# Interface determinants of a two-helix minibinder on the oxaloacetate decarboxylase alpha chain

A tyrosine held between a proline and a glycine gives this target site its most distinctive feature: an aromatic ring beside a short turn, with an acidic residue just before it. Around it lie a histidine-asparagine loop, a pair of strands and a small patch of alanine and threonine. The site belongs to the oxaloacetate decarboxylase alpha chain, of which the sequence below may be a single domain. No binding was measured for this chapter; the structures and the effects described are all computational predictions.

Target sequence: MSNKVETLGPVIGAFLKYEATPLTRVAATAAKGTKAGTFVDAPLRDGKKLLALTDEDGGKVLVQPHNCVIDLSLVKAADVNAAASTGGNLEGLKKDGDPYGIVYQGTPQA

Starting binder sequence: GMSIEEFIQEMRTFLHNMRNNQLEALRELRQQLRDATDERERRALQRAIDELNRSADSQIEGARRFFAEEFAEFLAEQQ

The binder was a minibinder of 79 residues that met the target through two helices. In the starting complex, binder helix 1 ran past target residues Val103, Asp98, Tyr100 and His66 towards Leu44 and Arg45. Binder helix 2 covered target residues Leu23, Thr24, Ala20, Thr21, Tyr18 and Val69, and ended near Lys17. Each variant below was compared with the parent sequence, meaning the best design at that point. A substitution was carried forward only if it was predicted to improve on that parent.

## The His66 edge and the Ala20-Thr21 patch

The first variant changed glutamate 24 to alanine, on binder helix 1. Against the target, the substitution was predicted to have no effect, and the parent sequence was retained. Glutamate 24 had rested against target His66, a contact that the much smaller alanine almost entirely gave up. Elsewhere, binder asparagine 21 gained a hydrogen bond to target Asn67. One modest contact was thus exchanged for another, which may be why the prediction did not move.

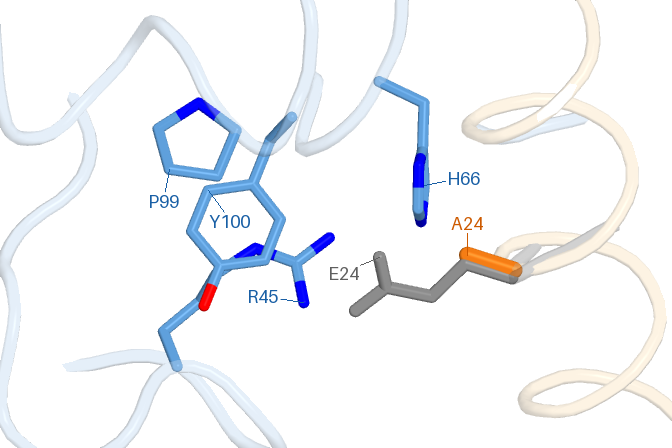
Close-up of glutamate 24 to alanine, with the old side chain in gray, the new one in orange and target residues Arg45, His66, Pro99 and Tyr100 in blue. Each close-up shows one of several predicted models, with close polar atoms joined by dashes; the text follows the consensus of the predictions, so the two can differ.

The next variant changed alanine 25 to tyrosine, one position along the same helix. For the binder in complex with the target, this was predicted to be an affinity-reducing change, and the parent was kept. Alanine 25 had packed against target His66. Tyrosine kept that contact and added target Thr24, but binder glutamate 28 lost its hydrogen bond to His66. The large ring probably disturbed a neighbour that was already well used.

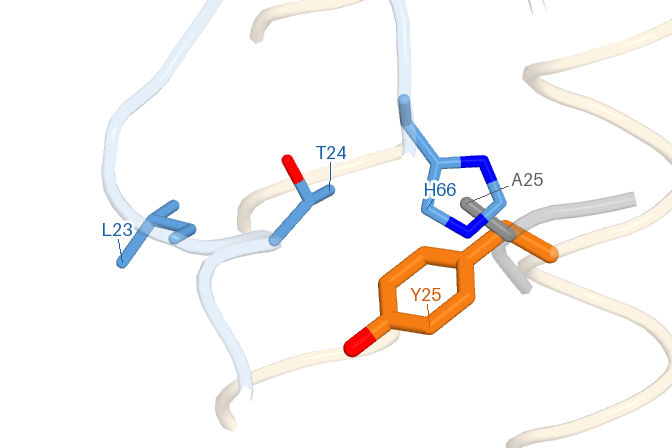
Close-up of alanine 25 to tyrosine, with target residues Leu23, Thr24 and His66.

On binder helix 2, glutamine 59 was changed to histidine. The predicted binding outcome, with the parent sequence as the point of comparison, was a loss, and glutamine was retained. Both side chains packed on target Ala20 and Thr21. The differences lay on helix 1: phenylalanine 14 reached target Tyr18 and asparagine 21 bonded to target Asn67, whereas threonine 13 left target Asp98 and asparagine 21 lost its bond to the backbone of target Pro99. These mixed changes do not clearly account for the decline.

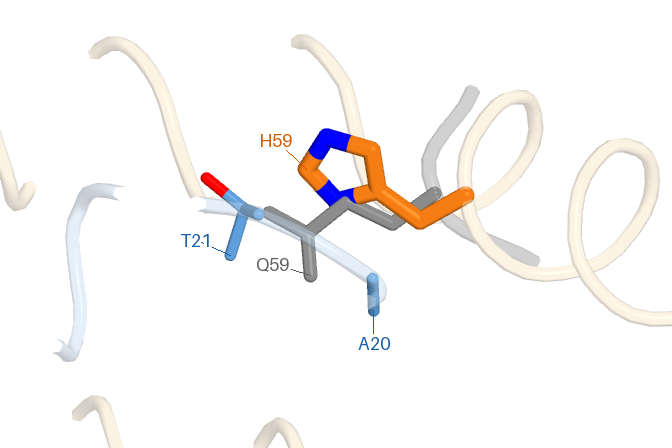
Close-up of glutamine 59 to histidine, with target residues Ala20 and Thr21.

Alanine 25 was then changed to histidine. Taken on its own, this substitution was predicted to disfavor binding, so alanine stayed. Like tyrosine, histidine packed on target Thr24 as well as His66. Binder methionine 18 gained contact with target Ala20, and asparagine 21 gained a hydrogen bond to Asn67. Against this, the salt bridge from binder glutamate 10 to target Lys94 disappeared, as did the contact of threonine 13 with Asp98 and the bond of asparagine 21 to the Pro99 backbone. With both rings predicted to be worse than alanine, bulk at this position was the likeliest common fault.

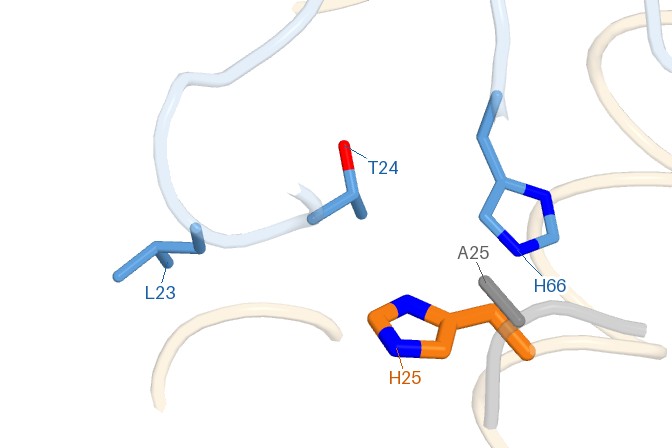
Close-up of alanine 25 to histidine, with target residues Leu23, Thr24 and His66.

## The Val103 face and Asp98

Further back on helix 1, phenylalanine 14 was changed to glutamine. Against the target, the substitution was predicted to be favorable, and glutamine 14 was carried into the parent sequence. Phenylalanine had packed on target Asn67, Cys68, Gly101 and Val103; glutamine kept only Val103. Binder methionine 18 took up much of the vacated surface, packing on Cys68 and Gly101 while its backbone formed a hydrogen bond to Asn67. The Glu10-Lys94 salt bridge, the contact of threonine 13 with Asp98 and the bond of asparagine 21 to the Pro99 backbone were all lost. The smaller, more polar side chain probably helped by making room for methionine 18.

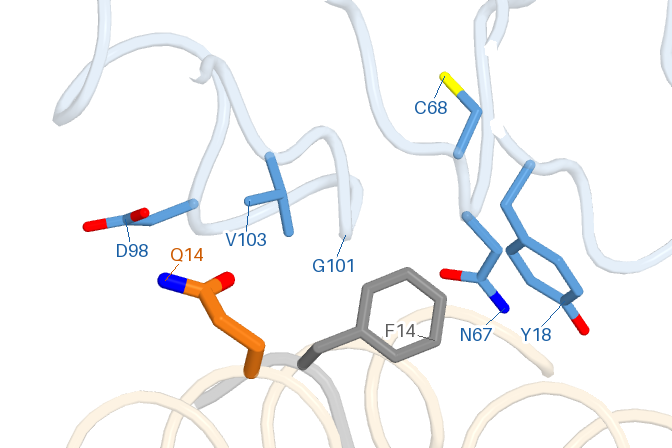
Close-up of phenylalanine 14 to glutamine, with target residues Tyr18, Asn67, Cys68, Asp98, Gly101 and Val103.

Asparagine 17, one turn along, was changed to serine. For the binder in complex with the target, this variant was predicted to be an affinity-reducing change, and asparagine was kept. In the new parent, asparagine 17 made only slight contact with target Asp98 and Gly101. Serine formed a hydrogen bond to the backbone of Asp98, so the listed contacts improved while the prediction worsened. The contacts offer no explanation for this result.

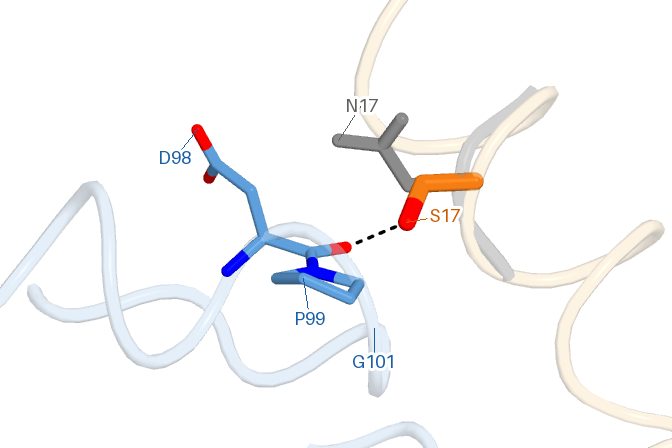
Close-up of asparagine 17 to serine, with target residues Asp98, Pro99 and Gly101.

## The Tyr18 strand and the turn around Tyr100

On helix 2, phenylalanine 66 was changed to glutamine. The predicted binding outcome, relative to the parent sequence, was a large loss, and phenylalanine was retained. Its ring had packed on target Lys17, Tyr18 and Val69. With glutamine, the complex could no longer be placed with confidence, so no replacement contacts can be described. The inference is that a polar side chain could not stand in for the broad hydrophobic surface of the ring.

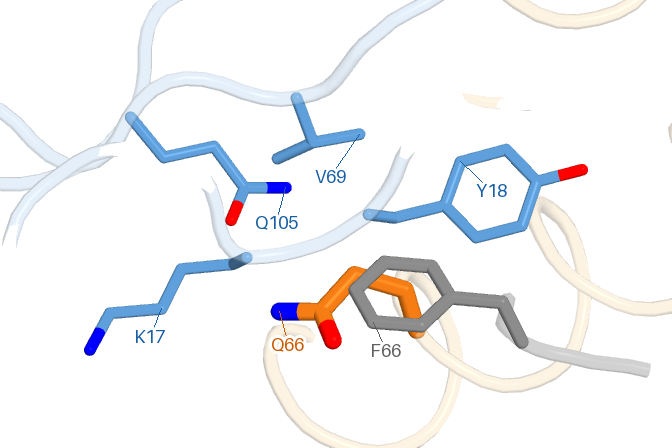
Close-up of phenylalanine 66 to glutamine, with target residues Lys17, Tyr18, Val69 and Gln105.

Asparagine 17 was next changed to arginine. Taken on its own, this substitution was predicted to be binding-neutral, and the parent was unchanged. Where asparagine had only grazed Asp98 and Gly101, arginine packed on Asp98 and formed a salt bridge with it. The pairing of opposite charges was chemically sound, but any benefit was apparently offset by a cost that the contacts do not show.

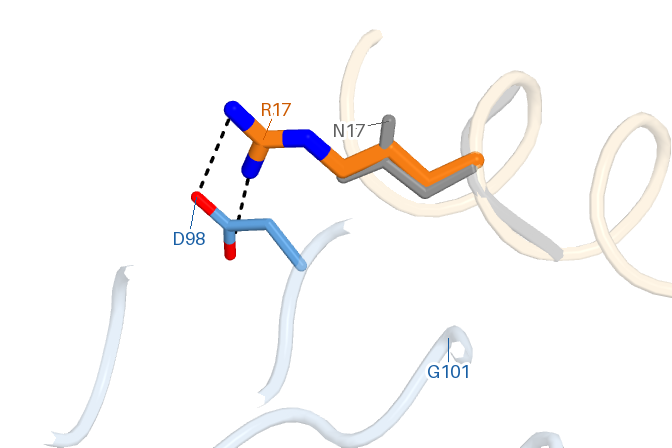
Close-up of asparagine 17 to arginine, with target residues Asp98 and Gly101.

Glutamate 24 was changed to threonine. Against the target, this was predicted to be favorable, and threonine 24 joined glutamine 14 in the parent sequence. In this parent, glutamate 24 had packed on target Tyr100, and threonine did the same. The contacts therefore do not explain the gain. Loss of the negative charge is not a sufficient reason either, because alanine had also removed it without predicted benefit, although in the earlier parent with phenylalanine 14.

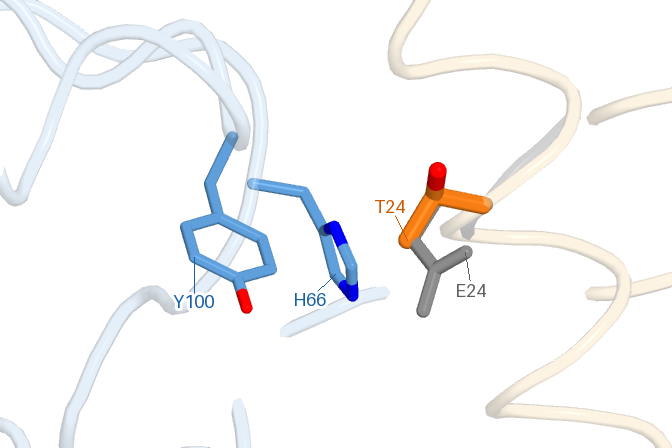
Close-up of glutamate 24 to threonine, with target residues His66 and Tyr100.

## Between Asn67, Gly101 and Val103

Methionine 18 was changed to glutamine. For the binder in complex with the target, this variant was predicted to be an affinity-neutral change, and methionine was kept. Both residues made the backbone hydrogen bond to target Asn67 and packed on Asn67 and Gly101. Glutamine lost the contact with Cys68 but gained a side-chain hydrogen bond to the backbone of Gly101. Further away, binder glutamine 32 reached target Leu44, and contact with target Thr21 passed from glutamine 59 to glutamate 51. A polar bond gained for a hydrophobic contact lost is consistent with an even result.

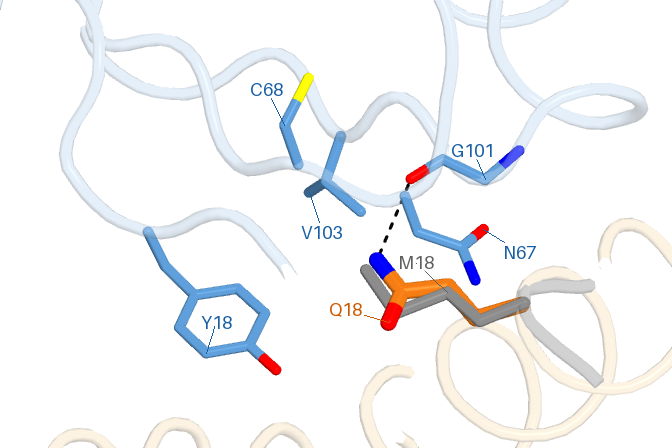
Close-up of methionine 18 to glutamine, with target residues Tyr18, Asn67, Cys68, Gly101 and Val103.

Glutamine 59 was changed to valine. The predicted binding outcome, compared with the parent sequence, was a large loss, and glutamine was again retained. Glutamine had packed on target Ala20 and Thr21. Valine kept Ala20 but lost Thr21, although the backbone at position 59 now bonded to target Tyr18 and glutamine 32 touched Leu44. Valine is shorter and cannot form side-chain hydrogen bonds, which may have contributed, but the contacts alone seem too little changed for so large a decline.

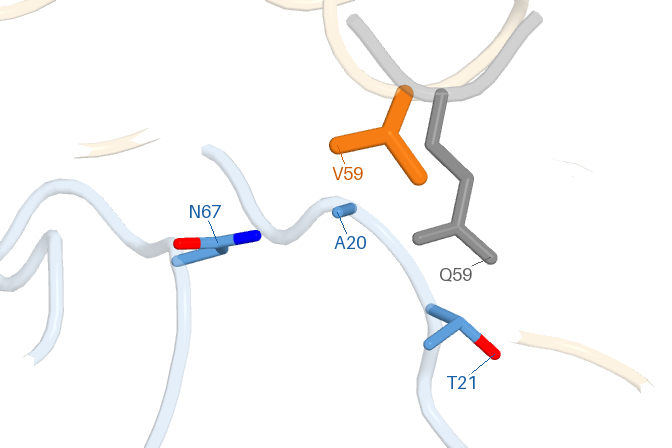
Close-up of glutamine 59 to valine, with target residues Ala20, Thr21 and Asn67.

The asparagine 17 to arginine substitution was examined again, now alongside threonine 24. Taken on its own, it was once more predicted to be binding-neutral, and asparagine stayed. Asparagine 17 already packed on target Asp98 in this parent; arginine preserved the packing and added a salt bridge. The attraction between opposite charges again brought no predicted net advantage.

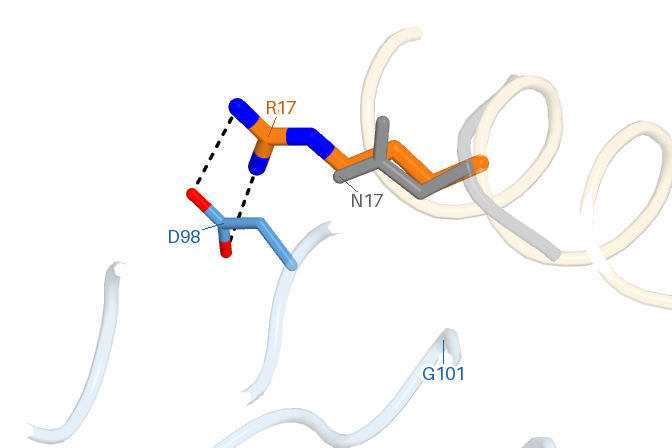
Close-up of asparagine 17 to arginine in the parent carrying threonine 24, with target residues Asp98 and Gly101.

Glutamine 14 was changed back to phenylalanine. Against the target, the reversal was predicted to be unfavorable, and glutamine 14 was kept. Phenylalanine regained target Asn67, Cys68 and Gly101 and held Val103. In return, methionine 18 lost its backbone hydrogen bond to Asn67 and its contact with Gly101, and asparagine 17 came away from Asp98. The bulky ring probably competed with methionine 18 for the same surface, in agreement with the earlier exchange at this position.

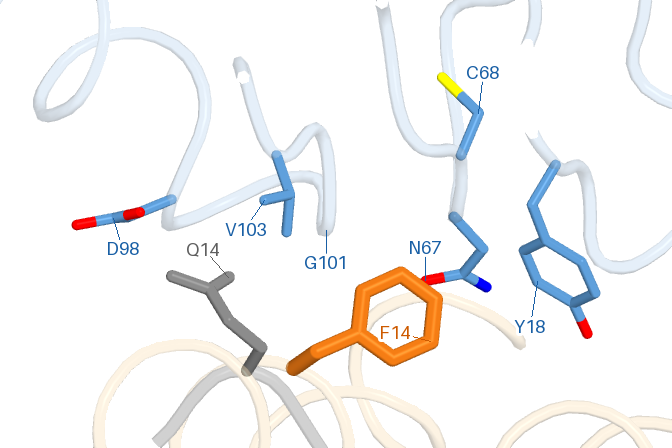
Close-up of glutamine 14 to phenylalanine, with target residues Tyr18, Asn67, Cys68, Asp98, Gly101 and Val103.

## Asparagine 21 at the His66-Tyr100 junction

Asparagine 21, in the middle of helix 1, was changed to threonine. For the binder in complex with the target, this was predicted to be a strongly affinity-reducing change, and asparagine was retained. Asparagine had formed hydrogen bonds to target His66 and Asn67 and to the backbone of Tyr100, while packing on Asn67 and Tyr100. Threonine kept only the bond to Asn67 and packed on Pro99 and Tyr100; binder threonine 24 gained contact with His66. The loss of the amide group, and of two hydrogen bonds with it, is the probable reason.

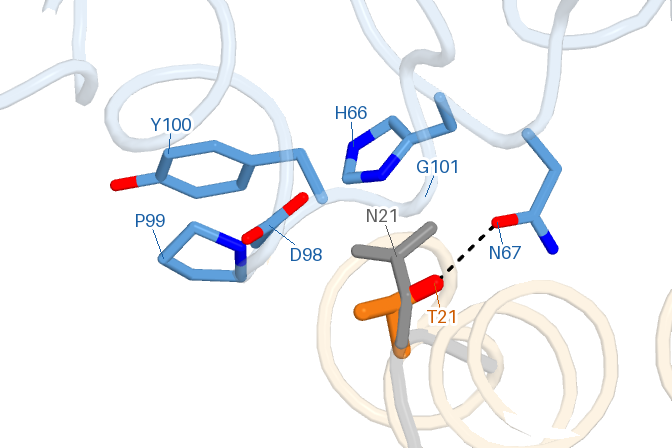
Close-up of asparagine 21 to threonine, with target residues His66, Asn67, Asp98, Pro99, Tyr100 and Gly101.

The same asparagine was changed to glutamine. The predicted binding outcome, with the parent sequence as reference, was a large loss, and asparagine remained. The hydrogen bonds and packing described above had no readable counterpart, because the complex was not placed with confidence. Glutamine carries the same amide on a longer side chain, so length, and not polarity alone, appeared to matter here.

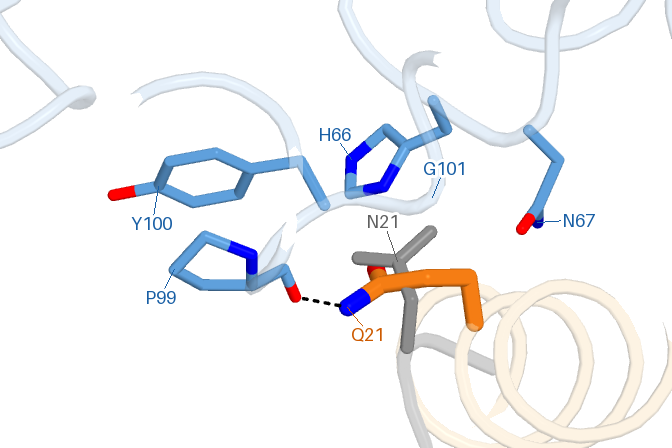
Close-up of asparagine 21 to glutamine, with target residues His66, Asn67, Pro99, Tyr100 and Gly101.

## From Thr24 to Leu44

On helix 2, leucine 52 was changed to phenylalanine. Taken on its own, this substitution was predicted to favor binding, and phenylalanine 52 entered the parent sequence beside glutamine 14 and threonine 24. Leucine had packed on target Thr24; phenylalanine covered Thr21 as well. The contact of asparagine 17 with Asp98 was lost. The larger hydrophobic surface of the ring plausibly explains the gain.

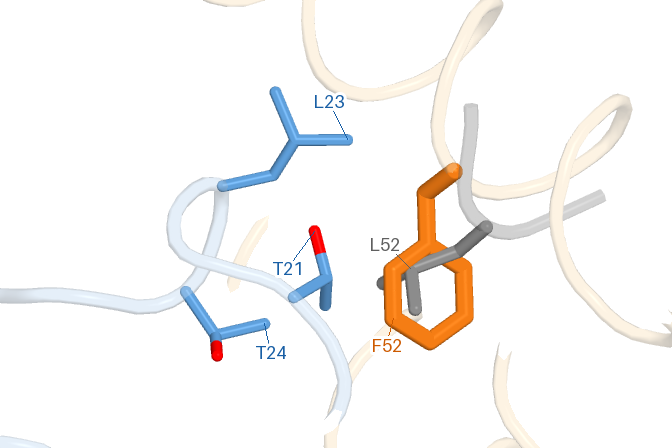
Close-up of leucine 52 to phenylalanine, with target residues Thr21, Leu23 and Thr24.

Glutamate 28, towards the end of helix 1, was changed to glutamine. Against the target, the substitution was predicted to have no effect, and glutamate was kept. Glutamate had packed on target Leu44, formed a salt bridge with Arg45 and bonded to His66. Glutamine gave up the salt bridge but kept the His66 bond, packed on His66 as well as Leu44, and bonded to the Leu44 backbone. Asparagine 21 lost its packing on Asn67. The new polar contacts may have compensated for the missing charge pair.

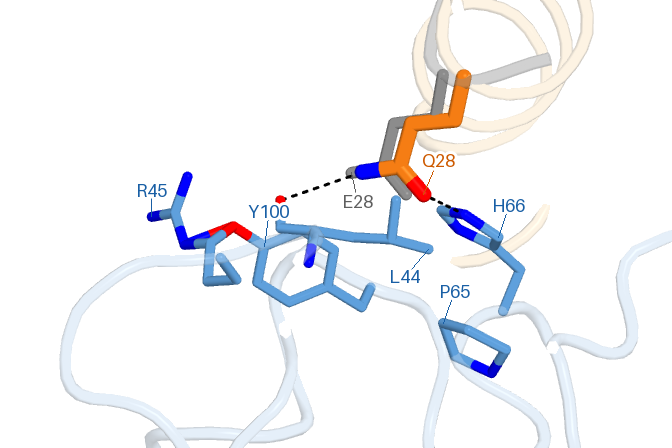
Close-up of glutamate 28 to glutamine, with target residues Leu44, Arg45, Pro65, His66 and Tyr100.

Glutamine 59 was changed to tryptophan. For the binder in complex with the target, this variant was predicted to be a strongly affinity-reducing change, and the parent sequence stood. Both residues kept the backbone hydrogen bond to Tyr18 and packed on Ala20 and Thr21. Tryptophan added Asn67, and asparagine 17 regained Asp98, but asparagine 21 lost its packing on Asn67 and phenylalanine 52 lost Thr21. The bulk of tryptophan probably displaced these neighbours.

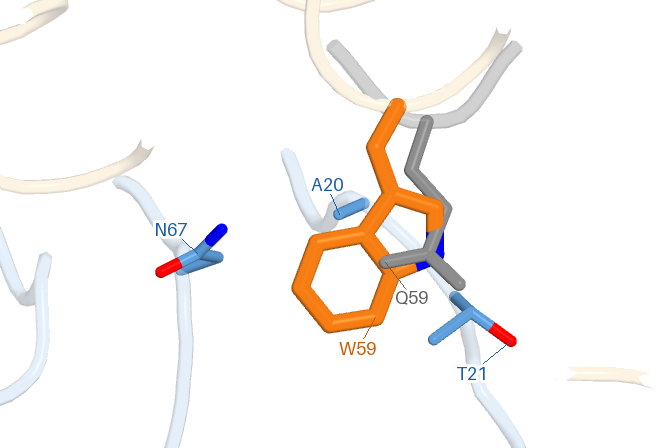
Close-up of glutamine 59 to tryptophan, with target residues Ala20, Thr21 and Asn67.

## The resulting complex

The best design carried three substitutions relative to the start: phenylalanine 14 to glutamine, glutamate 24 to threonine and leucine 52 to phenylalanine. Together they were predicted to give a large improvement, in a complex placed with confidence.

Best binder sequence: GMSIEEFIQEMRTQLHNMRNNQLTALRELRQQLRDATDERERRALQRAIDEFNRSADSQIEGARRFFAEEFAEFLAEQQ

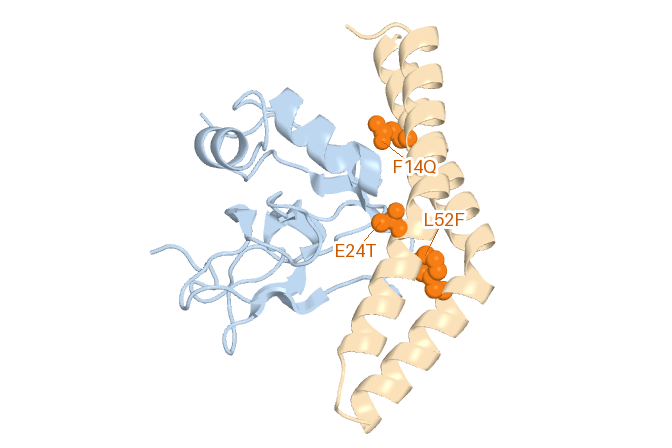
The whole final complex, with the target in pale blue, the binder in pale orange and the side chains that differ from the start as orange spheres.

## What this target wants from a binder

The predictions favored a polar side chain of exact length at binder position 21, facing target His66, Asn67 and Tyr100. Asparagine served there, while shorter threonine and longer glutamine were both much worse. On the other helix, position 66 called for an aromatic residue against Lys17, Tyr18 and Val69; glutamine, the only alternative examined, was much worse.

Position 59, over Ala20 and Thr21, favored glutamine. Histidine was worse, and valine and tryptophan much worse, so neither a small hydrophobic residue nor a bulky ring is advisable there. At position 52, by contrast, a larger hydrophobic residue was favored, with phenylalanine extending from Thr24 to Thr21.

On helix 1, restraint in size was favored at two places. Position 25 was best left as alanine beside His66, since tyrosine and histidine were both worse. Position 14 favored glutamine over phenylalanine in both comparisons, apparently because methionine 18 could then use the surface around Asn67, Cys68 and Gly101. Position 18 itself tolerated either methionine or glutamine.

Threonine was favored over glutamate at position 24, for reasons the contacts leave open; alanine was neutral there, but in a different parent. Near Asp98, arginine at position 17 was neutral twice and serine was worse, so an added salt bridge or hydrogen bond should not be assumed to help. At position 28, glutamate and glutamine were equivalent, which suggests that polar contact with His66 and Leu44 could make up for the salt bridge to Arg45. Binder residues Glu51, Ala63, Phe67 and Glu70 also touched the target in the best complex, but they were never varied, and their importance remains unknown.